Interviewer: The starting design is a 70-residue helical minibinder against the GTP-dependent dephospho-CoA kinase of Methanocella arvoryzae.

Target: MIYKLTPALRDDLKTPFGTLYPGKGESCLAKVVKALDKPPKIISIGDVTTFYLIKAGVVPDMCLVDDQTMRLPVDHEVRKGTSHHTFKELRVSNPAGVVTQALMDLIKDNMSSTEPVRIFVDGEEDLAVIPACLYAPIGSAVIYGQPNEGVVVVRVTEEKRKETKALLDKMERVDE

Starting binder: MSIEEKVRRLKELVQGDPYLNRFLDFIVANGKVARYARAIDRMLRDPELRREFAEWLKEHPNFFEINERL

The predicted pose of the binder on its target:
């Protein structure tokens, strides 16, 4: 099973799915960290977001990073910064514009891990916000970058989970 | 070997490193030993990793305050 993003849903996702913290880099993530109030899980999505979260002194419970920075030969520092020594390392394939069942299952099955988990996504990881919000415990924080705007923090509430299920139901389902 | 024994052994290996000692005391005091089990295993086997993690802790002095709060 693959869930494909439609053009209409792509437009909807230009609106931040949670609270937008405008800005970039280390100072932006420091504001995010100060705003967190004992979330059961912290999930970070994206290489740059994960890099600055760790630089701010927070090792997320789960991070999803892709191989885009590995394709840029000069971005070695970001790749090194997202590979904190404490992570349990996992890998999954997830093509652009979709959420594969494999990605859904990997996030679900590892959400209760006591160790920090780093999921390396061969492809794109940005739609991982969907399974992260489906499976993280209520009260958790899902953190991702909104291009050209800043960093978004989604607090997983019952309402947000219901919204996430509705979003997933609107995606085009394709058998592999 | 139990995780408690691994922590004890690692504390012996890092007696001269104030950052790693503080880290090990922190995870014991805050009930986070299981969270760092893989890191403990790796540091037992790899002196260079111990040095690298100590440097990371030194560069992130707010780690303990933040992670105690969170």
């Amino acid at each position: 099973m693959i869930y494909k993003l439609t053009p209409a849903l792509r437009d909807d996702l230009k609106t931040p799915f949670g609270t937008l913290y405008p800005g970039k880099g280390e100072s932006c993530l420091a504001k995010v960290v100060k705003a967190l109030d004992k979330p059961p899980k912290i999930i970070s999505i994206g290489d740059v977001t994960t890099f600055y979260l760790i630089k701010a002194g927070v090792v997320p419970d789960m991070c999803l990073v892709d191989d885009q920075t590995m394709r840029l030969p000069v971005d070695h520092e970001v790749r090194k910064g997202t590979s904190h020594h404490t992570f349990k390392e996992l890998r999954v394939s997830n093509p652009a514009g979709v959420v594969t069942q494999a990605l859904m299952d990997l996030i679900k099955d590892n959400m209760s891990s006591t160790e920090p988990v780093r999921i390396f996504v061969d492809g794109e990881e940005d739609l991982a916000v969907i399974p992260a919000c489906l499976y993280a415990p209520i009260g958790s924080a899902v953190i991702y970058g909104q291009p050209n705007e800043g960093v978004v923090v989604v607090r997983v509430t019952e309402e947000k989970r219901k919204e996430t299920k509705a979003l997933l139901d609107k995606m085009e389902r394709v058998d592999e | 070997m139990s995780i408690e024994e691994k922590v004890r052994r690692l504390k012996e290996l890092v007696q001269g490193d104030p950052y790693l000692n503080r880290f090990l005391d922190f995870i014991v005091a805050n009930g986070k030993v299981a969270r760092y089990a893989r890191a403990i295993d790796r540091m037992l086997r790899d002196p260079e990793l111990r040095r690298e993690f100590a440097e990371w802790l030194k560069e992130h002095p707010n780690f303990f305050e933040i992670n105690e709060r969170l």

How does it sit?

Designer: All structures and binding effects here are computed, not measured. On binder helix 3, Arg35 and Arg38 form salt bridges with target Asp61 and Glu115, respectively. Helices 3 and 4 gather around the target loop of His84, His85 and Thr86, with binder Trp56 lying against target Ile54 and His84. Helix 5 hydrogen-bonds to the target backbone at Val33, Leu36 and Gly57.

Interviewer: Does K11R+N62Q+N67H make the binder stick better?

Designer: No, predicted binding is worse, so the starting design stays. Of the replaced residues, only Asn67 has a steady contact, a hydrogen bond to the backbone of target Gly57. Losing it may matter, but the variant cannot be placed reliably enough to tell.

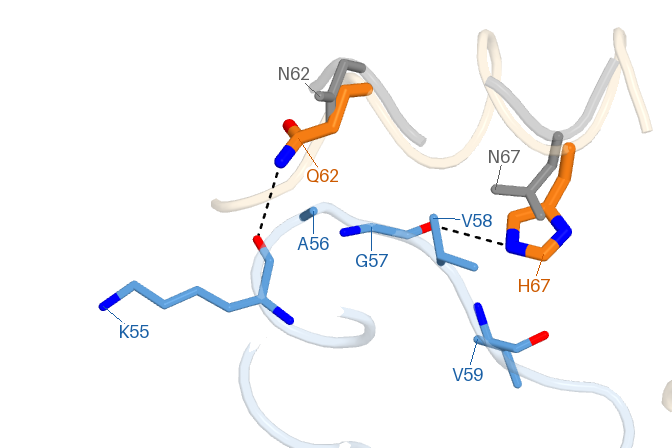
N67H and N62Q near target Lys55 to Val59, with old side chains gray, new ones orange and target residues blue. Throughout, dashed lines are the polar contacts of just the one model drawn; a bond that most other predictions lack is treated as absent in the text.

Interviewer: Would R38H+A39L+F53H compromise the hold?

Designer: Unlikely; the predicted hold tightens greatly, and this becomes the working design. Binder His38 gives up the salt bridge but stays against target Glu115, while Leu39 offers target Thr86 a larger nonpolar side chain. Binder His53 rests on target His85, as phenylalanine does, and adds a hydrogen bond that phenylalanine's ring cannot make. Binder Trp56 also gains contact with target Val59 and His85. A closer fit around the loop is plausible, though no single replacement can take the credit.

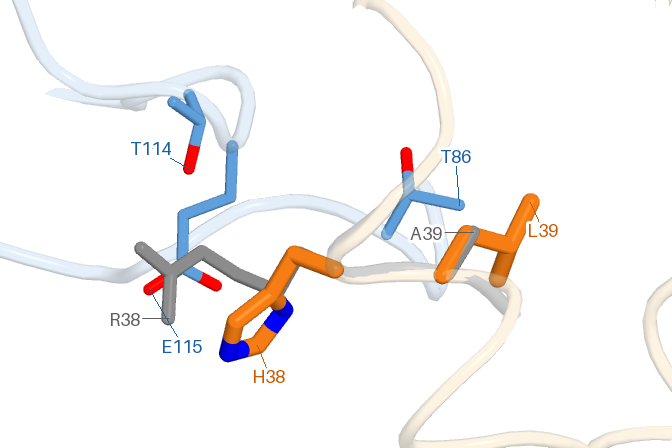
R38H and A39L beside target Thr86, Thr114 and Glu115, with the old binder laid onto the new pose.

Interviewer: Does E59G reduce how well the binder holds on?

Designer: No, the modelled hold becomes slightly firmer, and the replacement is kept. Binder position 59, on helix 4, has no steady target contact with either residue. Binder His38 newly meets target Thr114, but the contacts offer no direct explanation.

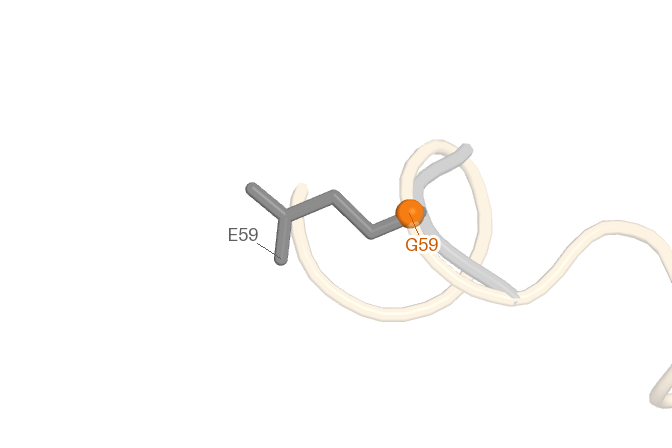
E59G, with no target residue close enough to be drawn.

Interviewer: Does R35K+N62A+I66T improve binding?

Designer: No, predicted binding stays roughly where it was, and the working design stands. Binder position 35 loses its salt bridge to target Asp61, and the lysine only grazes target Thr114. Binder Ala62 and Thr66 just brush target Ala56. New contacts, including binder Trp56 with target Ile54, may offset the losses.

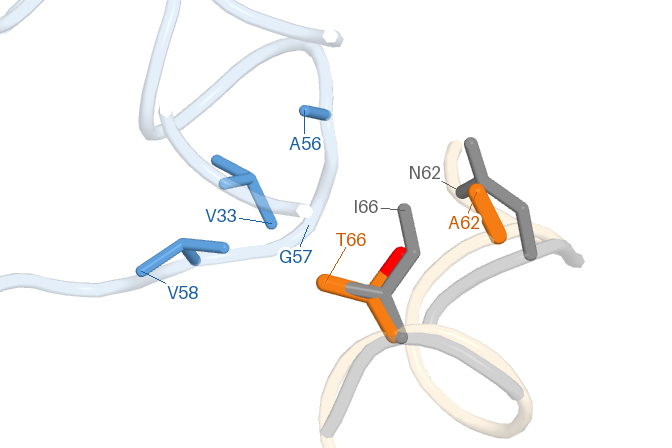
I66T and N62A near target Val33, Ala56, Gly57 and Val58.

Interviewer: Would I66V loosen the grip?

Designer: Unlikely; the computed hold is about the same, so Ile66 stays. The shorter valine rests against target Val33 instead of Ala56, which suggests that this nonpolar patch tolerates a small change in size.

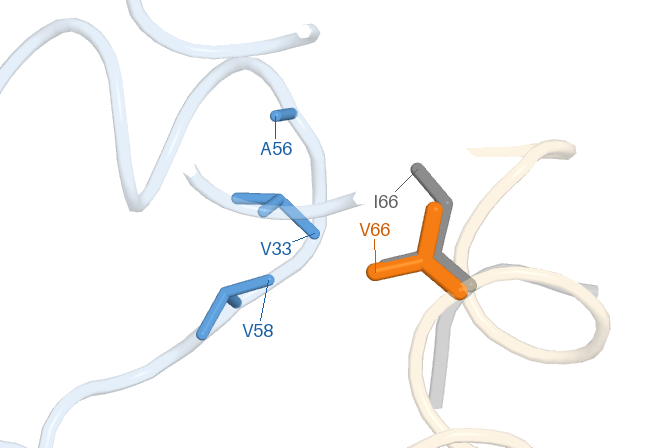
I66V among target Val33, Ala56 and Val58.

Interviewer: Does R42N+E52L+H53N reduce the hold?

Designer: Yes, the predicted hold is greatly reduced, and the design is set aside. The long binder Arg42 hydrogen-bonds to the backbone of target His85 and Thr86, whereas asparagine merely skims target His84. Binder Leu52 and Asn53 still contact target His85, the latter keeping the hydrogen bond. Yet the binder shifts, and its His38 and Leu39 lose their packing. Arginine's reach may help hold helix 3 in place, though it is not tested alone.

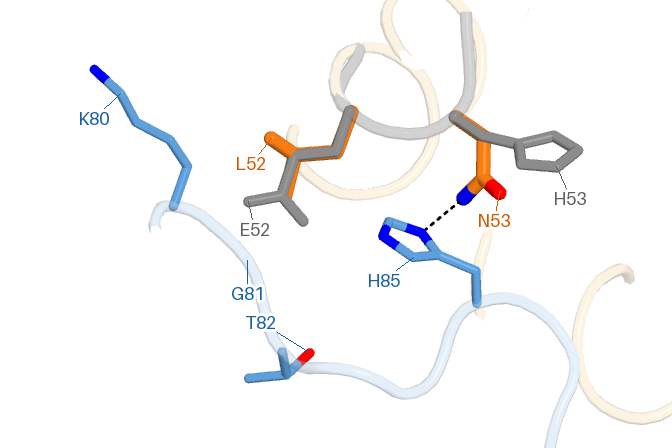
E52L and H53N near target Lys80, Gly81, Thr82 and His85, with the old binder laid onto the new pose.

Interviewer: Does H38R+L49A+H53F make it stick better?

Designer: No, modelled binding is far worse, so none of these is kept. Binder Arg38 regains the salt bridge with target Glu115 but lacks histidine's hydrogen bond to target Thr114. Meanwhile, target His85 loses its hydrogen bond to binder position 53 and its packing with binder positions 49 and 56. The restored charge pair apparently cannot make up for a looser wrap around that histidine.

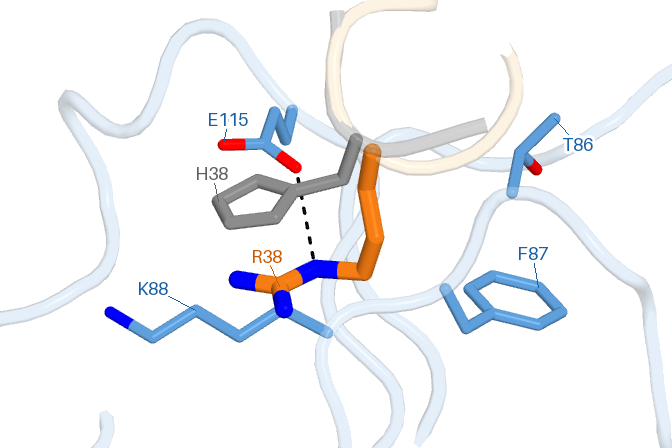
H38R near target Thr86, Phe87, Lys88 and Glu115, with the old binder laid onto the new pose.

Interviewer: Would R35F compromise the hold?

Designer: Yes, severely in the prediction, and Arg35 stays. Phenylalanine lies against target Val59, Asp61 and Pro116 but cannot pair with the aspartate's negative charge. Binder His38 and Leu39 also lose their packing. Since this is a lone replacement, it suggests that the site prefers a flexible, positive side chain to an aromatic ring.

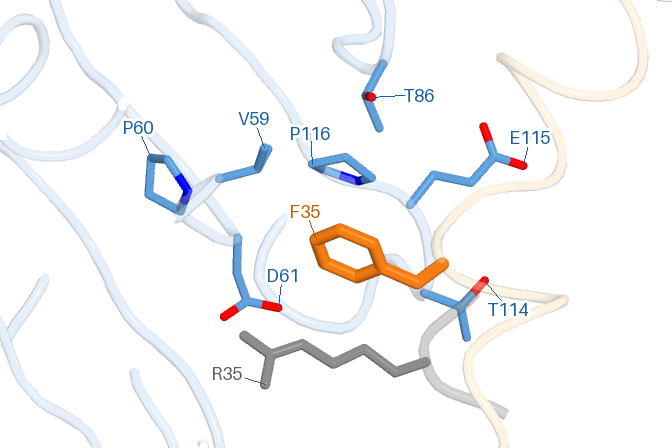
R35F with target residues including Val59, Asp61 and Pro116.

Interviewer: Does L39S+W56S+N62F weaken the hold?

Designer: Yes, the expected hold is far weaker, and the working design is unchanged. There, binder Leu39 covers target Thr86, Trp56 spans target Gly57, Val59, His84 and His85, and binder Asn62 has no steady partner. Small, polar serines probably cannot replace that packing, but the variant has no dependable placement to inspect.

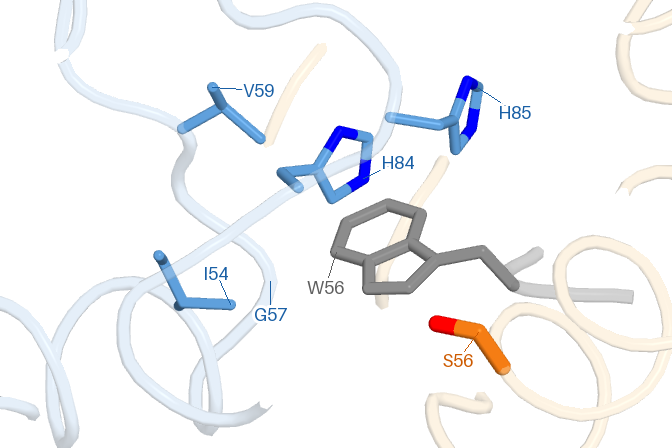
W56S with target Ile54, Gly57, Val59, His84 and His85.

Interviewer: Does G59E+N62L+I66A help the binder stick?

Designer: No, it makes predicted binding worse and is not carried forward. The restored binder Glu59 has no steady target contact. Binder Leu62 and Ala66 only graze target Ala56, where Ile66 had packed. Thinner packing and the reversal of E59G may both contribute.

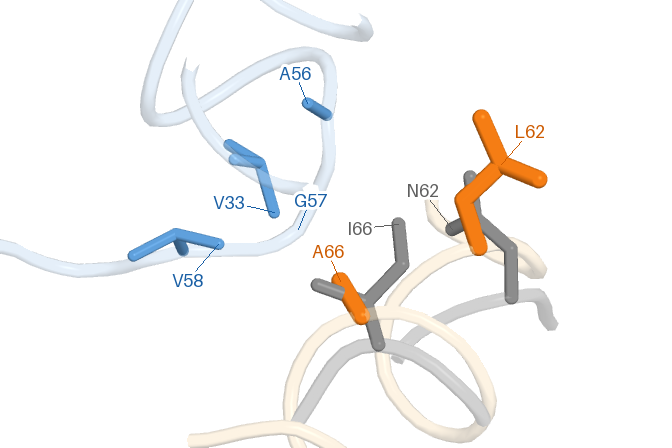
I66A and N62L near target Val33, Ala56, Gly57 and Val58.

Interviewer: Would W56T alone compromise the hold?

Designer: Yes, the computed hold falls sharply, so Trp56 remains. Its broad ring system bridges the target's Gly57 and Val59 on one loop and His84 and His85 on another. With threonine, the binder finds no convincing position, probably because so short a side chain cannot span that gap.

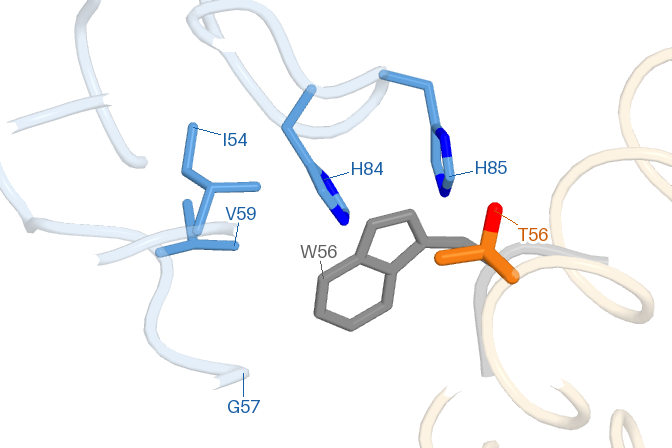
W56T with target Ile54, Gly57, Val59, His84 and His85.

Interviewer: Does F26V+R35K+I66T reduce how well it holds?

Designer: No, the predicted hold becomes firmer, and this is the new working design. Binder Lys35 keeps the salt bridge to target Asp61, hydrogen-bonds to the backbone of target Val59 and rests on target Pro116. Where isoleucine only packed, binder Thr66 hydrogen-bonds to the backbone of target Ala56, a role suited to its hydroxyl. The gain comes even though binder His53 loses its hydrogen bond to target His85.

R35K and I66T give no net gain alongside N62A, so context seems to matter. Binder position 26, on helix 2, has no steady target contact before or after. Valine might alter how the helices settle, or keeping Asn62 might help; these designs do not separate the two.

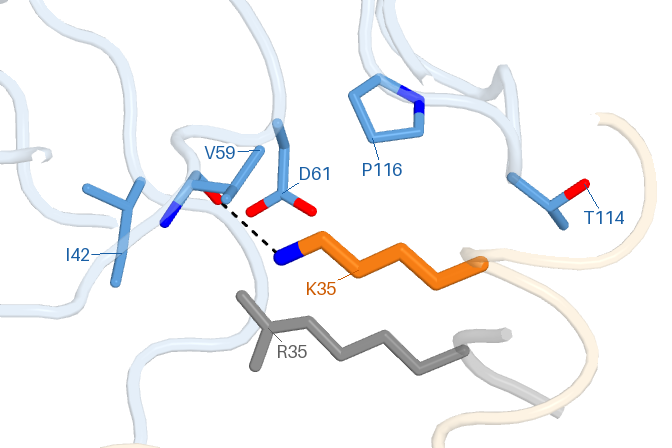
R35K with target residues including Val59, Asp61 and Pro116.

Interviewer: Does V26F+L39A+H53Y improve binding?

Designer: No, predicted binding is far worse, and the design is dropped. It trims binder Leu39, which lies against target His85 and Thr86, and enlarges binder His53, which meets target His84. Phe26 and Ala39 both occur in the starting binder, which casts some suspicion on tyrosine, but without a trustworthy pose the cause stays open.

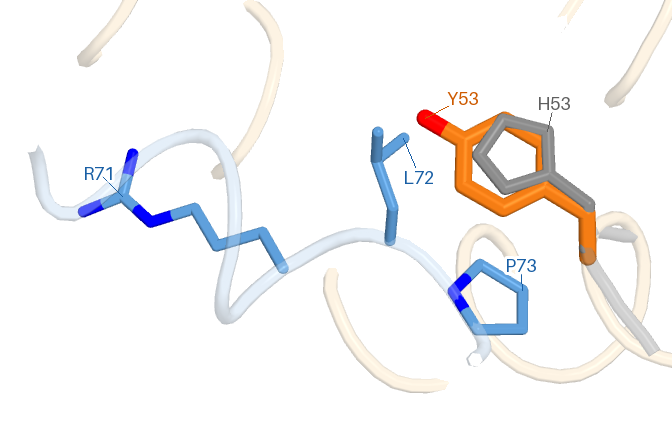
H53Y with target Arg71, Leu72 and Pro73, the old binder laid onto the new pose.

Interviewer: Would R42H+W56N+T66A undermine the hold?

Designer: Yes, it is predicted to weaken greatly, so the working design stands. Binder Arg42 and Thr66 bond to the target backbone at His85 and Ala56, and binder Trp56 lies against target Ile54 and His84. All three become shorter, and the new contacts are too uncertain to describe. Given W56T, losing tryptophan could be enough.

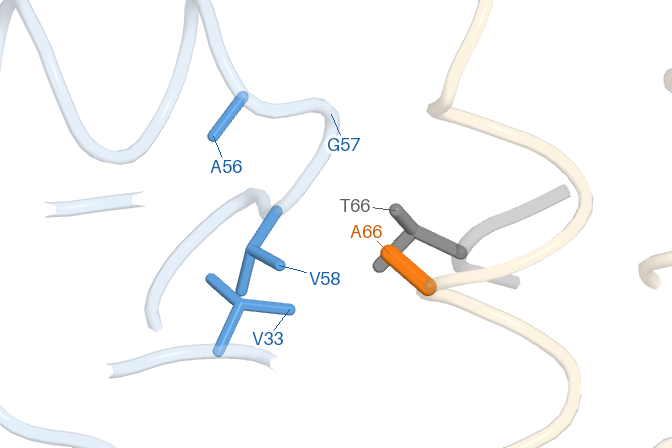
T66A near target Val33, Ala56, Gly57 and Val58.

Interviewer: Which design is best overall?

Designer: The one carrying F26V+R35K+R38H+A39L+F53H+E59G+I66T. It is predicted to bind far better than the start, with a confidently modelled interface.

Final binder: MSIEEKVRRLKELVQGDPYLNRFLDVIVANGKVAKYAHLIDRMLRDPELRREHAEWLKGHPNFFETNERL

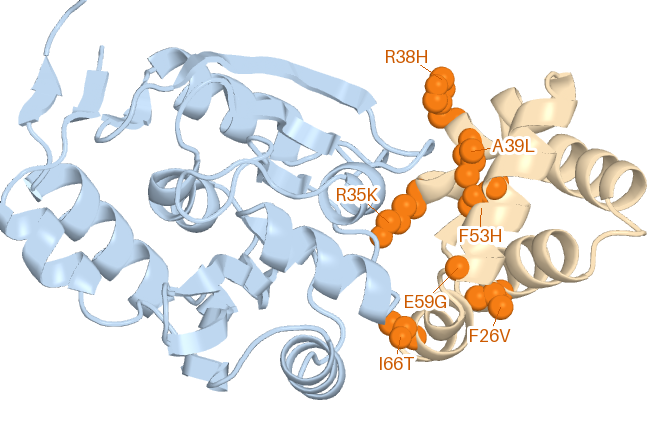
The final complex, with the target pale blue, the binder pale orange and side chains that differ from the start as orange spheres.

Interviewer: What does this target want from a binder?

Designer: The predictions most clearly favor tryptophan at binder position 56, beside target His84, and a positive side chain at 35, facing target Asp61. Around the target's His84 to Thr86 loop, they favor nonpolar Leu39 and Leu49, a long hydrogen-bond donor in Arg42, and His53, with binder His38 nearby against target Glu115, although that evidence comes from grouped replacements. On helix 5, the favored design uses polar Asn62, Thr66, Asn67 and Arg69 to bond to the target backbone, with some latitude at 66. The predictions argue against shrinking binder Trp56, putting phenylalanine opposite target Asp61, or stripping away the side chains that surround target His85.